# Designing a minibinder against an ATP-binding cassette domain

The surface to be covered is a largely nonpolar set of strands, bordered by helices and charged loops, on an ATP-binding cassette domain-containing protein from Actinomycetota. The 63-residue binder slots a strand between two target strands and lays two helices alongside. All structures and outcomes here are model predictions, untested by experiment.

Target sequence: MSQWFRVINFCASEHGYLSVSTGWDNLVMFGRLYHLSPQSAKKRAEELLEQFSLTDAAKRSIRTYSGGMRRRLDLAASLIVRPKILFLDEPTTGLDPRGRQEMWGVIQSLVKGGTTLLLTTQYLEEADSLADEIVVVDHGKVIARGTSDELKRQVGGERLEVVSESKDLDQVAKIVASVTGANIKRDDDLRQVSAPVTSGSRALIDAARALDEAGIHPLDIGLKRPSLDDVFIALTGHVAEEKVEEVAPTRGRRKK

Starting binder: RKIFAIINSYRKLGKNPDSENYKKVLLELAKEVIDYVFDDDDDDDDDDIDEVIVEFMDFIIKR

Modelled complex:
């Protein structure tokens, strides 16, 4: 019972940093607040600074830290007591792409170190890159669950994707819908049409032939595995469309 | 040793979550993660664990 704070922790702003103090001083202070001896607090701070790539910044005031460095320090502080379980709430929100990648590397190293993580995220790429198991919650209900690959298989196997000139997109969409027999996804900004396929190589060949017969020369054509964005749209867009229309469209027919 | 990720469609779409139902889901998932880590030797009372989880869920939901 007395071990639960050492077993379960979460990363939050509850850490009251001394902003004029260094990263090292702050980690040592939190080690002492967690009841580590002076020697253990210093040793732990050194370990965490190394693990989180903050050693070069350790002697600078945290006022000088970037947003990414500050997030890594926050995470490091939550790990002083070596919890077996760590809860993270949107660990990379507000970081630029480089800061996000750095934080992902740190998070992955925690798992190698034996920590189990439960994290929330609004970034599907973050879940795809990090998670061993993903839980999709919509309207307060779990609507899908599994590995990234399992979720992607729920919307089907491969997708046929065609990029063309904007003038051709209407006809490309018709041809792709005809060849695949499936609902298409269209993105005018990317000049792209896509649809799920059950026999990828045959669908690619058939679509290329039909486009050529129509005199359309696509800028690109290929097969792509579904993304988690595709899964999210399939699962949540249908629920939102159902609420608006009161009639469920073909949601069940996209189940694999 | 494992990463569980939760994607809430309301936050992805910029909508406010249904906090009571979302809190229940988070609590159940947190208990599942705890069971995953301590699979064979935890006959401890769940009240202390539930208190930590509830504090965390309240923190998440109020953001």
């Amino acid at each position: 019972m007395s071990q639960w704070f050492r077993v379960i922790n979460f990363c939050a702003s509850e850490h009251g940093y001394l902003s004029v103090s260094t990263g090292w001083d702050n980690l040592v202070m939190f080690g002492r607040l967690y009841h580590l001896s002076p020697q253990s607090a210093k040793k732990r701070a050194e370990e965490l600074l190394e693990q989180f790539s903050l050693t070069d910044a350790a002697k600078r005031s945290i006022r000088t830290y970037s947003g990414g460095m500050r997030r890594r320090l926050d995470l490091a502080a939550s790990l002083i007591v070596r919890p077996k379980i760590l809860f993270l709430d949107e660990p990379t929100t507000g970081l630029d792409p480089r800061g996000r990648q750095e934080m992902w590397g740190v998070i992955q190293s925690l798992v190698k170190g034996g920590t189990t993580l439960l994290l929330t995220t609004q970034y599907l790429e973050e879940a795809d890159s990090l998670a061993d198991e993903i839980v999709v919650v919509d309207h307060g209900k779990v609507i899908a669950r599994g590995t990234s690959d399992e979720l992607k298989r729920q919307v089907g196997g491969e997708r046929l994707e065609v990029v063309s000139e904007s003038k051709d997109l209407d006809q490309v969409a018709k041809i792709v819908a005809s060849v695949t027999g499936a609902n298409i996804k269209r993105d005018d900004d990317l000049r792209q049409v896509s649809a799920p396929v059950t026999s990828g190589s045959r669908a690619l060949i058939d679509a290329a032939r039909a486009l050529d017969e129509a005199g359309i020369h696509p800028l690109d054509i290929g097969l792509k595995r579904p993304s988690l964005d595709d899964v999210f749209i399939a699962l949540t867009g249908h629920v939102a469309e159902e609420k608006v229309e009161e009639v469920a469209p073909t949601r069940g027919r996209r189940k694999k | 040793r494992k990463i569980f990720a939760i994607i809430n469609s309301y936050r992805k779409l910029g909508k406010n979550p249904d906090s009571e139902n979302y809190k229940k889901v988070l609590l159940e998932l947190a208990k599942e993660v705890i069971d995953y880590v301590f699979d064979d030797d935890d006959d401890d009372d769940d009240d202390d664990i539930d208190e930590v989880i509830v504090e965390f869920m309240d923190f998440i939901i109020k953001r």

Each candidate mutates the binder and is compared with the baseline, the best design so far.

## Arg1→Pro + Ser9→Pro + Leu13→Tyr + Ile34→Val

Arg1 hydrogen-bonds to target Thr115, and Ser9 to target Val137 and Asp138. Leu13 has no steady partner, while Ile34 touches target Ile8 and Ile85.

The combination is predicted to be helpful and becomes the baseline. The prolines lose those hydrogen bonds, Tyr13 finds no partner, and Val34 keeps only Ile85. Proline may stiffen the loops, but the contacts do not explain the gain.

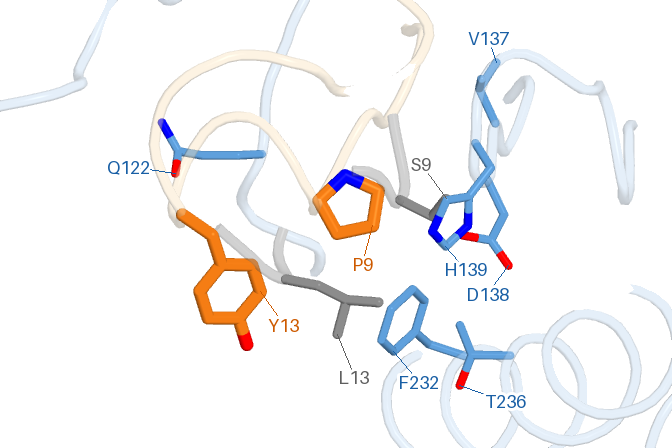
Ser9→Pro and Leu13→Tyr near target Val137, Asp138 and Phe232, with old side chains gray, new ones orange and target residues blue. Here and below, any dashes link polar atoms that lie close in one sampled model; the text counts only contacts that most of the models share.

## Lys2→Glu + Ile3→Asn + Pro9→Ser + Val37→Leu

Lys2 forms a salt bridge with target Glu133, and Ile3 nestles among target Val111, Leu117, Leu119, Leu130 and Ala131. Pro9 meets target Phe232; Val37 meets target Lys84, Ile85 and Thr116.

The modelled interaction gets much weaker. Ser9 regains its hydrogen bonds, but Glu2 loses the bridge, Asn3 retains only Val111 and Leu117 from its cluster, and Leu37 only Ile85. A short amide in a greasy pocket and an acid near target acids are both plausible costs.

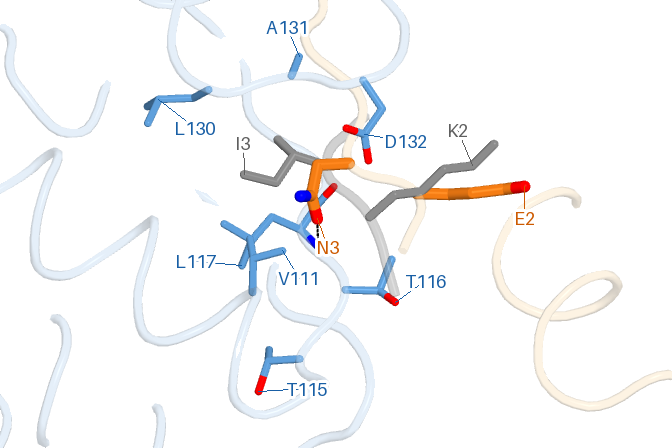
Ile3→Asn and Lys2→Glu beside target Val111, Leu117 and Asp132.

## Lys2→Ser + Glu32→Asn + Glu55→Lys + Arg63→Lys

Lys2, Glu32 and Arg63 pair with target Glu133, Arg145 and Glu14, respectively. Glu55 has no steady contact.

This candidate comes out behind in the prediction. All three salt bridges disappear and Lys55 adds nothing, which suggests that the charge pairs matter collectively.

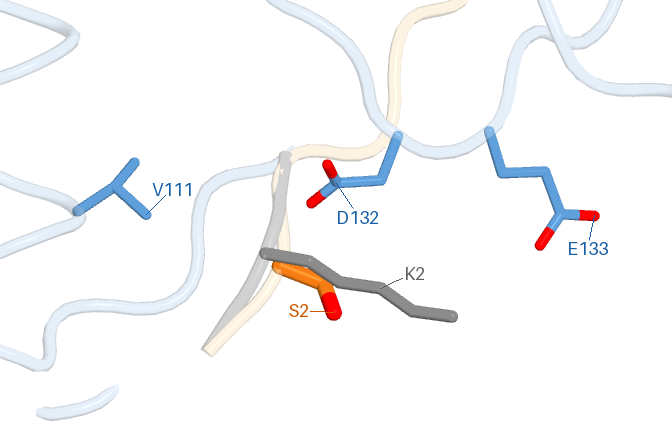
Lys2→Ser near target Asp132 and Glu133.

## Asp18→Glu + Tyr22→Phe

In the first helix, Asp18 rests against target His139, while Tyr22 only grazes target Thr120, Val137 and Gly140.

The pair is superior by the score and is carried forward. Glu18 stays on His139, and Phe22 settles against Thr120 and Val137. Removing the hydroxyl may let the ring fit closer, though either mutation could be responsible.

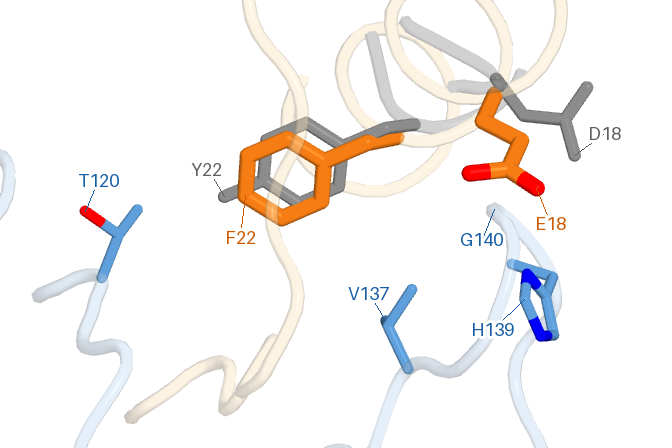
Asp18→Glu and Tyr22→Phe with target Thr120, Val137 and His139.

## Phe4→Tyr + Phe22→Tyr + Arg63→Asn

Phe4 lies across target Thr116, Leu118 and Glu133, and Phe22 on target Thr120 and Val137. In this baseline, Arg63 pairs with target Asp89.

The result is a poorer predicted binder. Tyr4 preserves its contacts, whereas Tyr22 loses Thr120 and Asn63 loses the salt bridge, making those two the likelier causes.

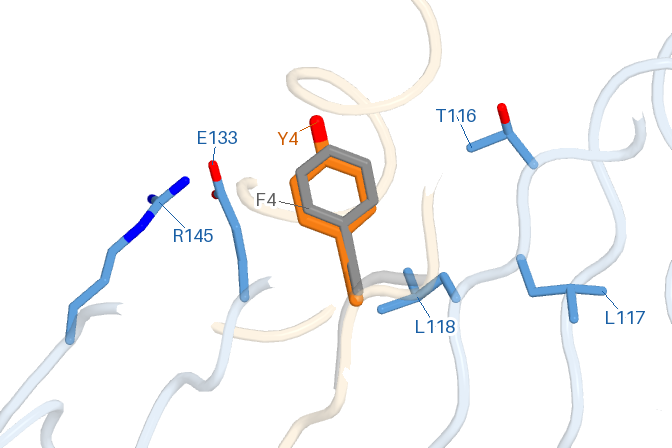
Phe4→Tyr against target Thr116, Leu118 and Glu133.

## Arg11→Gln + Glu55→Leu

From its loop, Arg11 bridges to target Asp89 and Glu90 and touches Gln122. Glu55 brushes the target near Phe5 and Phe10.

These mutations are predicted to be harmful. Gln11 hydrogen-bonds to Gln122 but loses both bridges, and Leu55 remains peripheral. The acidic patch probably prefers a positive partner.

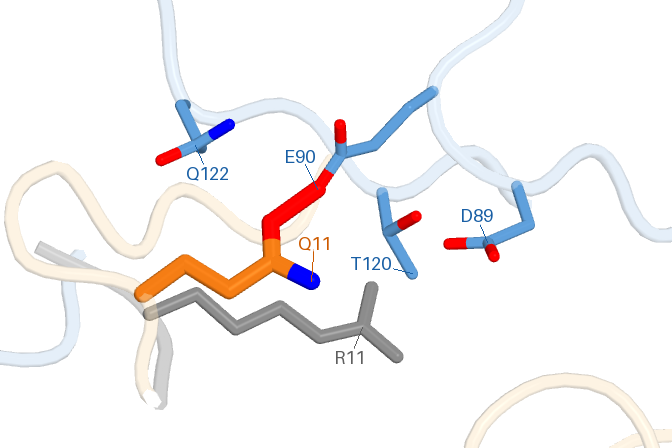
Arg11→Gln near target Asp89, Glu90 and Gln122.

## Glu18→Ser + Phe38→Ala

Glu18 contacts target His139. Phe38, just past the first helix, covers target Val7, Ile8, Lys84 and Ile85.

The candidate falls far behind in the prediction. Neither small replacement holds a steady contact. Uncovering the mostly nonpolar patch beneath Phe38 is probably costly, although Ser18 may share the blame.

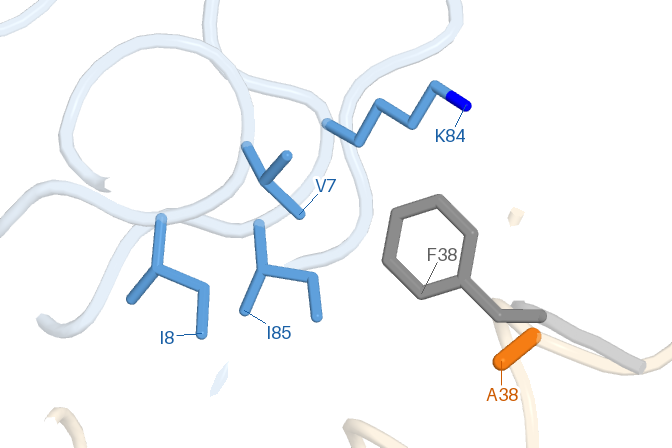
Phe38→Ala beside target Val7, Ile8, Lys84 and Ile85.

## Ile3→Arg + Ile7→Val

Ile3 occupies the pocket around target Leu117, while Ile7 meets target Leu124, Ala127, Ile134 and Val136.

The exchange is predicted to be harmless, with no clear gain, so the baseline stays. Arg3 keeps most pocket contacts and adds a salt bridge to target Asp132; Val7 still reaches Leu124 and Ala127. Arginine's long carbon stem may supply packing that asparagine cannot.

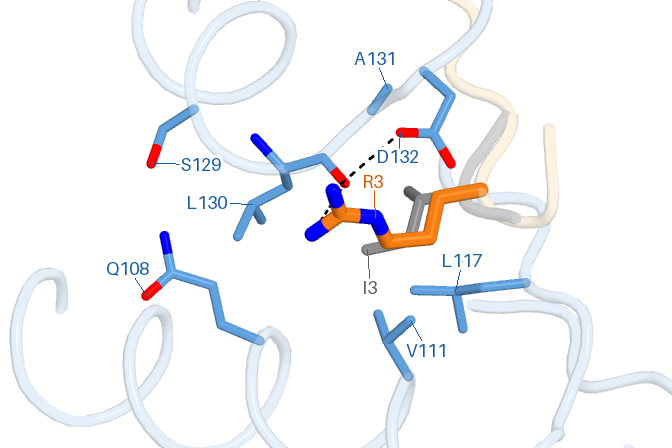
Ile3→Arg among target Val111, Leu117, Leu130 and Asp132.

## Phe4→Asn + Tyr13→Ala + Val33→Ala

Phe4 and Val33 both cover target Leu118, and Val33 also touches target Ile85. Tyr13 now hydrogen-bonds to target Glu90 and Gln122.

This design is inferior by the score. Asn4 keeps only backbone bonds, Ala13 loses both partners, and Ala33 leaves Leu118. Intact strand pairing apparently cannot compensate for the missing side-chain contacts.

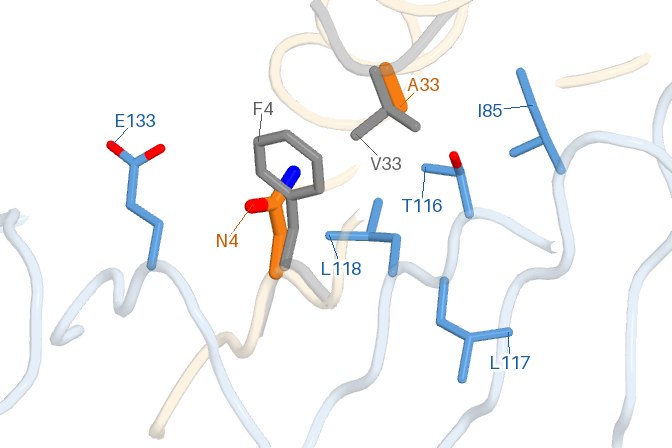
Phe4→Asn and Val33→Ala around target Ile85, Thr116 and Leu118.

## Ala5→Val + Val25→Ile + Glu32→Gln

Ala5 faces target Leu119 and Ala127, Val25 touches target Val142, and Glu32 pairs with target Arg145.

The prediction is essentially level, and the baseline stands. Val5 adds target Ala131, Ile25 adds target Val137 and Lys141, and Gln32 trades the bridge for a hydrogen bond. The extra packing may be unimportant or may offset the lost charge pair.

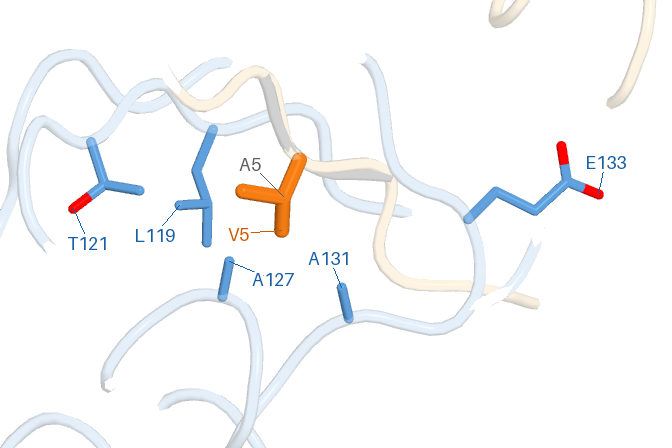
Ala5→Val near target Leu119, Ala127 and Ala131.

## Phe4→Leu + Phe22→Tyr + Asp48→Glu + Phe59→Tyr

Phe4 spans target Thr116, Leu118 and Glu133, while Phe22 meets target Thr120 and Val137. On the second helix, Asp48 touches target Trp4, and Phe59 target Phe10 and Ala12.

The modelled interaction gets weaker, even though Glu48 and Tyr59 gain hydrogen bonds to target Trp4 and Ser13. Leu4 loses Thr116 and Tyr22 loosens, so poorer packing may outweigh the new bonds.

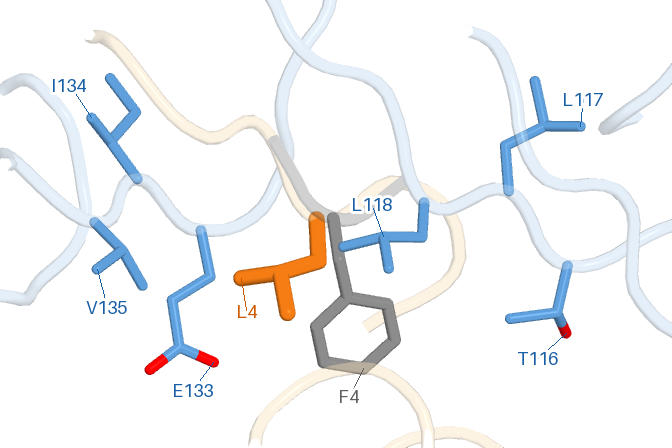
Phe4→Leu beside target Thr116, Leu118 and Glu133.

## Pro9→Ile + Phe56→Trp

Pro9 sits against target Leu124 and Phe232, and Phe56 against target Phe10 and Phe87.

The candidate is about equal by the score and is not adopted. Both replacements keep the same partners, suggesting that these sites accept extra nonpolar bulk without rewarding it.

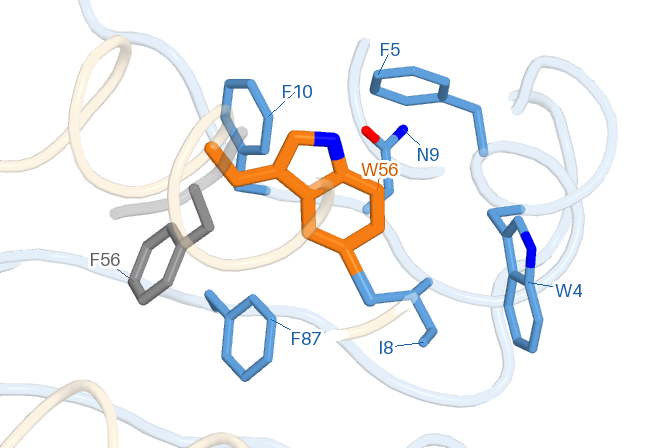
Phe56→Trp with target Phe10 and Phe87.

## Ala30→Ser + Asp45→Ser

Ala30 touches target Phe87, while Asp45 has no lasting partner.

Predicted binding hardly changes, leaving the baseline in place. Ser30, presumably small enough to fit, keeps Phe87. Ser45 hydrogen-bonds to target Gln3 without evident benefit.

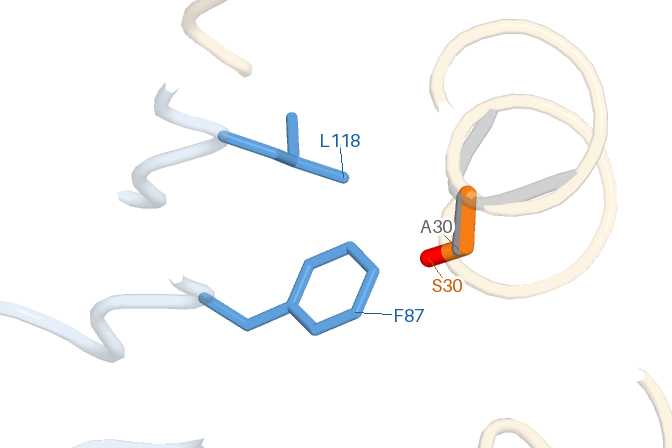
Ala30→Ser near target Phe87 and Leu118.

## Phe4→Tyr + Asp48→Glu + Ile60→Val

Phe4 covers target Thr116, Leu118 and Glu133. Asp48 touches target Trp4, and Ile60 target Asp89.

This is a better predicted binder and becomes the baseline. Tyr4 and Val60 keep their partners, while Glu48 merely skims target Phe5. Elsewhere, the second helix gains contacts with target Val7 and Asn9, so it may sit more favorably. Tyr4 and Glu48 each appeared in an earlier losing candidate alongside Phe22→Tyr, a reminder that a group's outcome need not reflect each member.

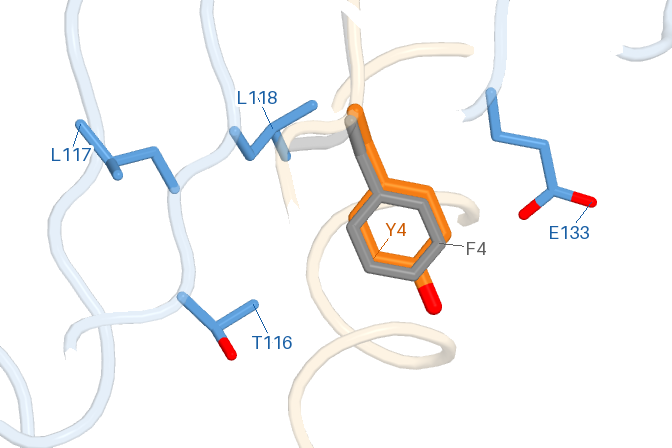
Phe4→Tyr over target Thr116, Leu118 and Glu133.

## Ile7→Ala + Asn21→Asp

Ile7 lies against target Leu124, Ala127 and Ile134, and Asn21 touches target Gly140.

The pair comes out behind in the prediction. Asp21 gains a salt bridge to target Lys141, but Ala7 retains only backbone bonds. Alanine is probably too small for a site that tolerated valine.

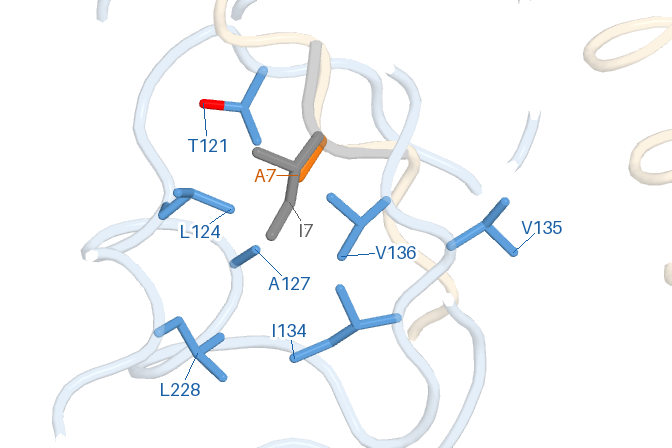
Ile7→Ala among target Leu124, Ala127 and Ile134.

## What this target wants from a binder

The best design is the baseline established by Phe4→Tyr + Asp48→Glu + Ile60→Val. It also carries Pro1, Pro9, Tyr13, Glu18, Phe22 and Val34, and is a far better predicted binder than the start, with a confidently modelled interface.

Final binder: PKIYAIINPYRKYGKNPESENFKKVLLELAKEVVDYVFDDDDDDDDDEIDEVIVEFMDFVIKR

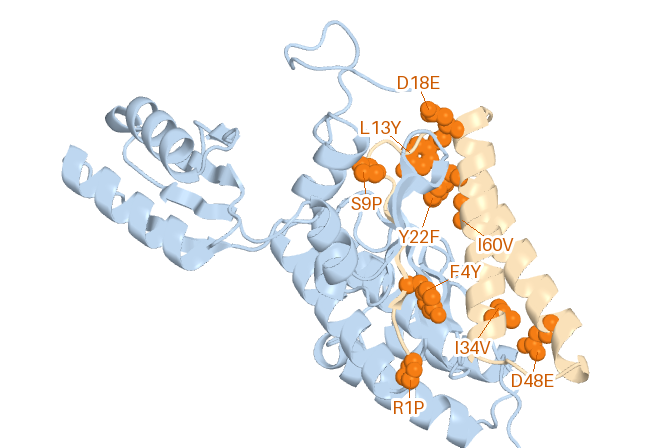
The final complex, with the target pale blue, the binder pale orange and side chains that differ from the start as orange spheres.

Because mutations came in groups, individual preferences remain inferences. The predictions favor a binder strand paired with target residues 117–121 and 133–137, with a substantial carbon chain at binder position 3, an aromatic ring at 4, and isoleucine or valine at 7. Around it, they favor phenylalanine at binder positions 22 and 38, nonpolar bulk at 33, and an aromatic at 56.

At the edges, the predictions favor binder Lys2 near target Glu133, and binder Arg11 and Arg63 near the target's Asp89–Glu90 patch. Avoid removing those charges, restoring the hydroxyl at binder position 22, or shrinking the nonpolar anchors to alanine or asparagine. In these models, new polar contacts do not make up for lost packing.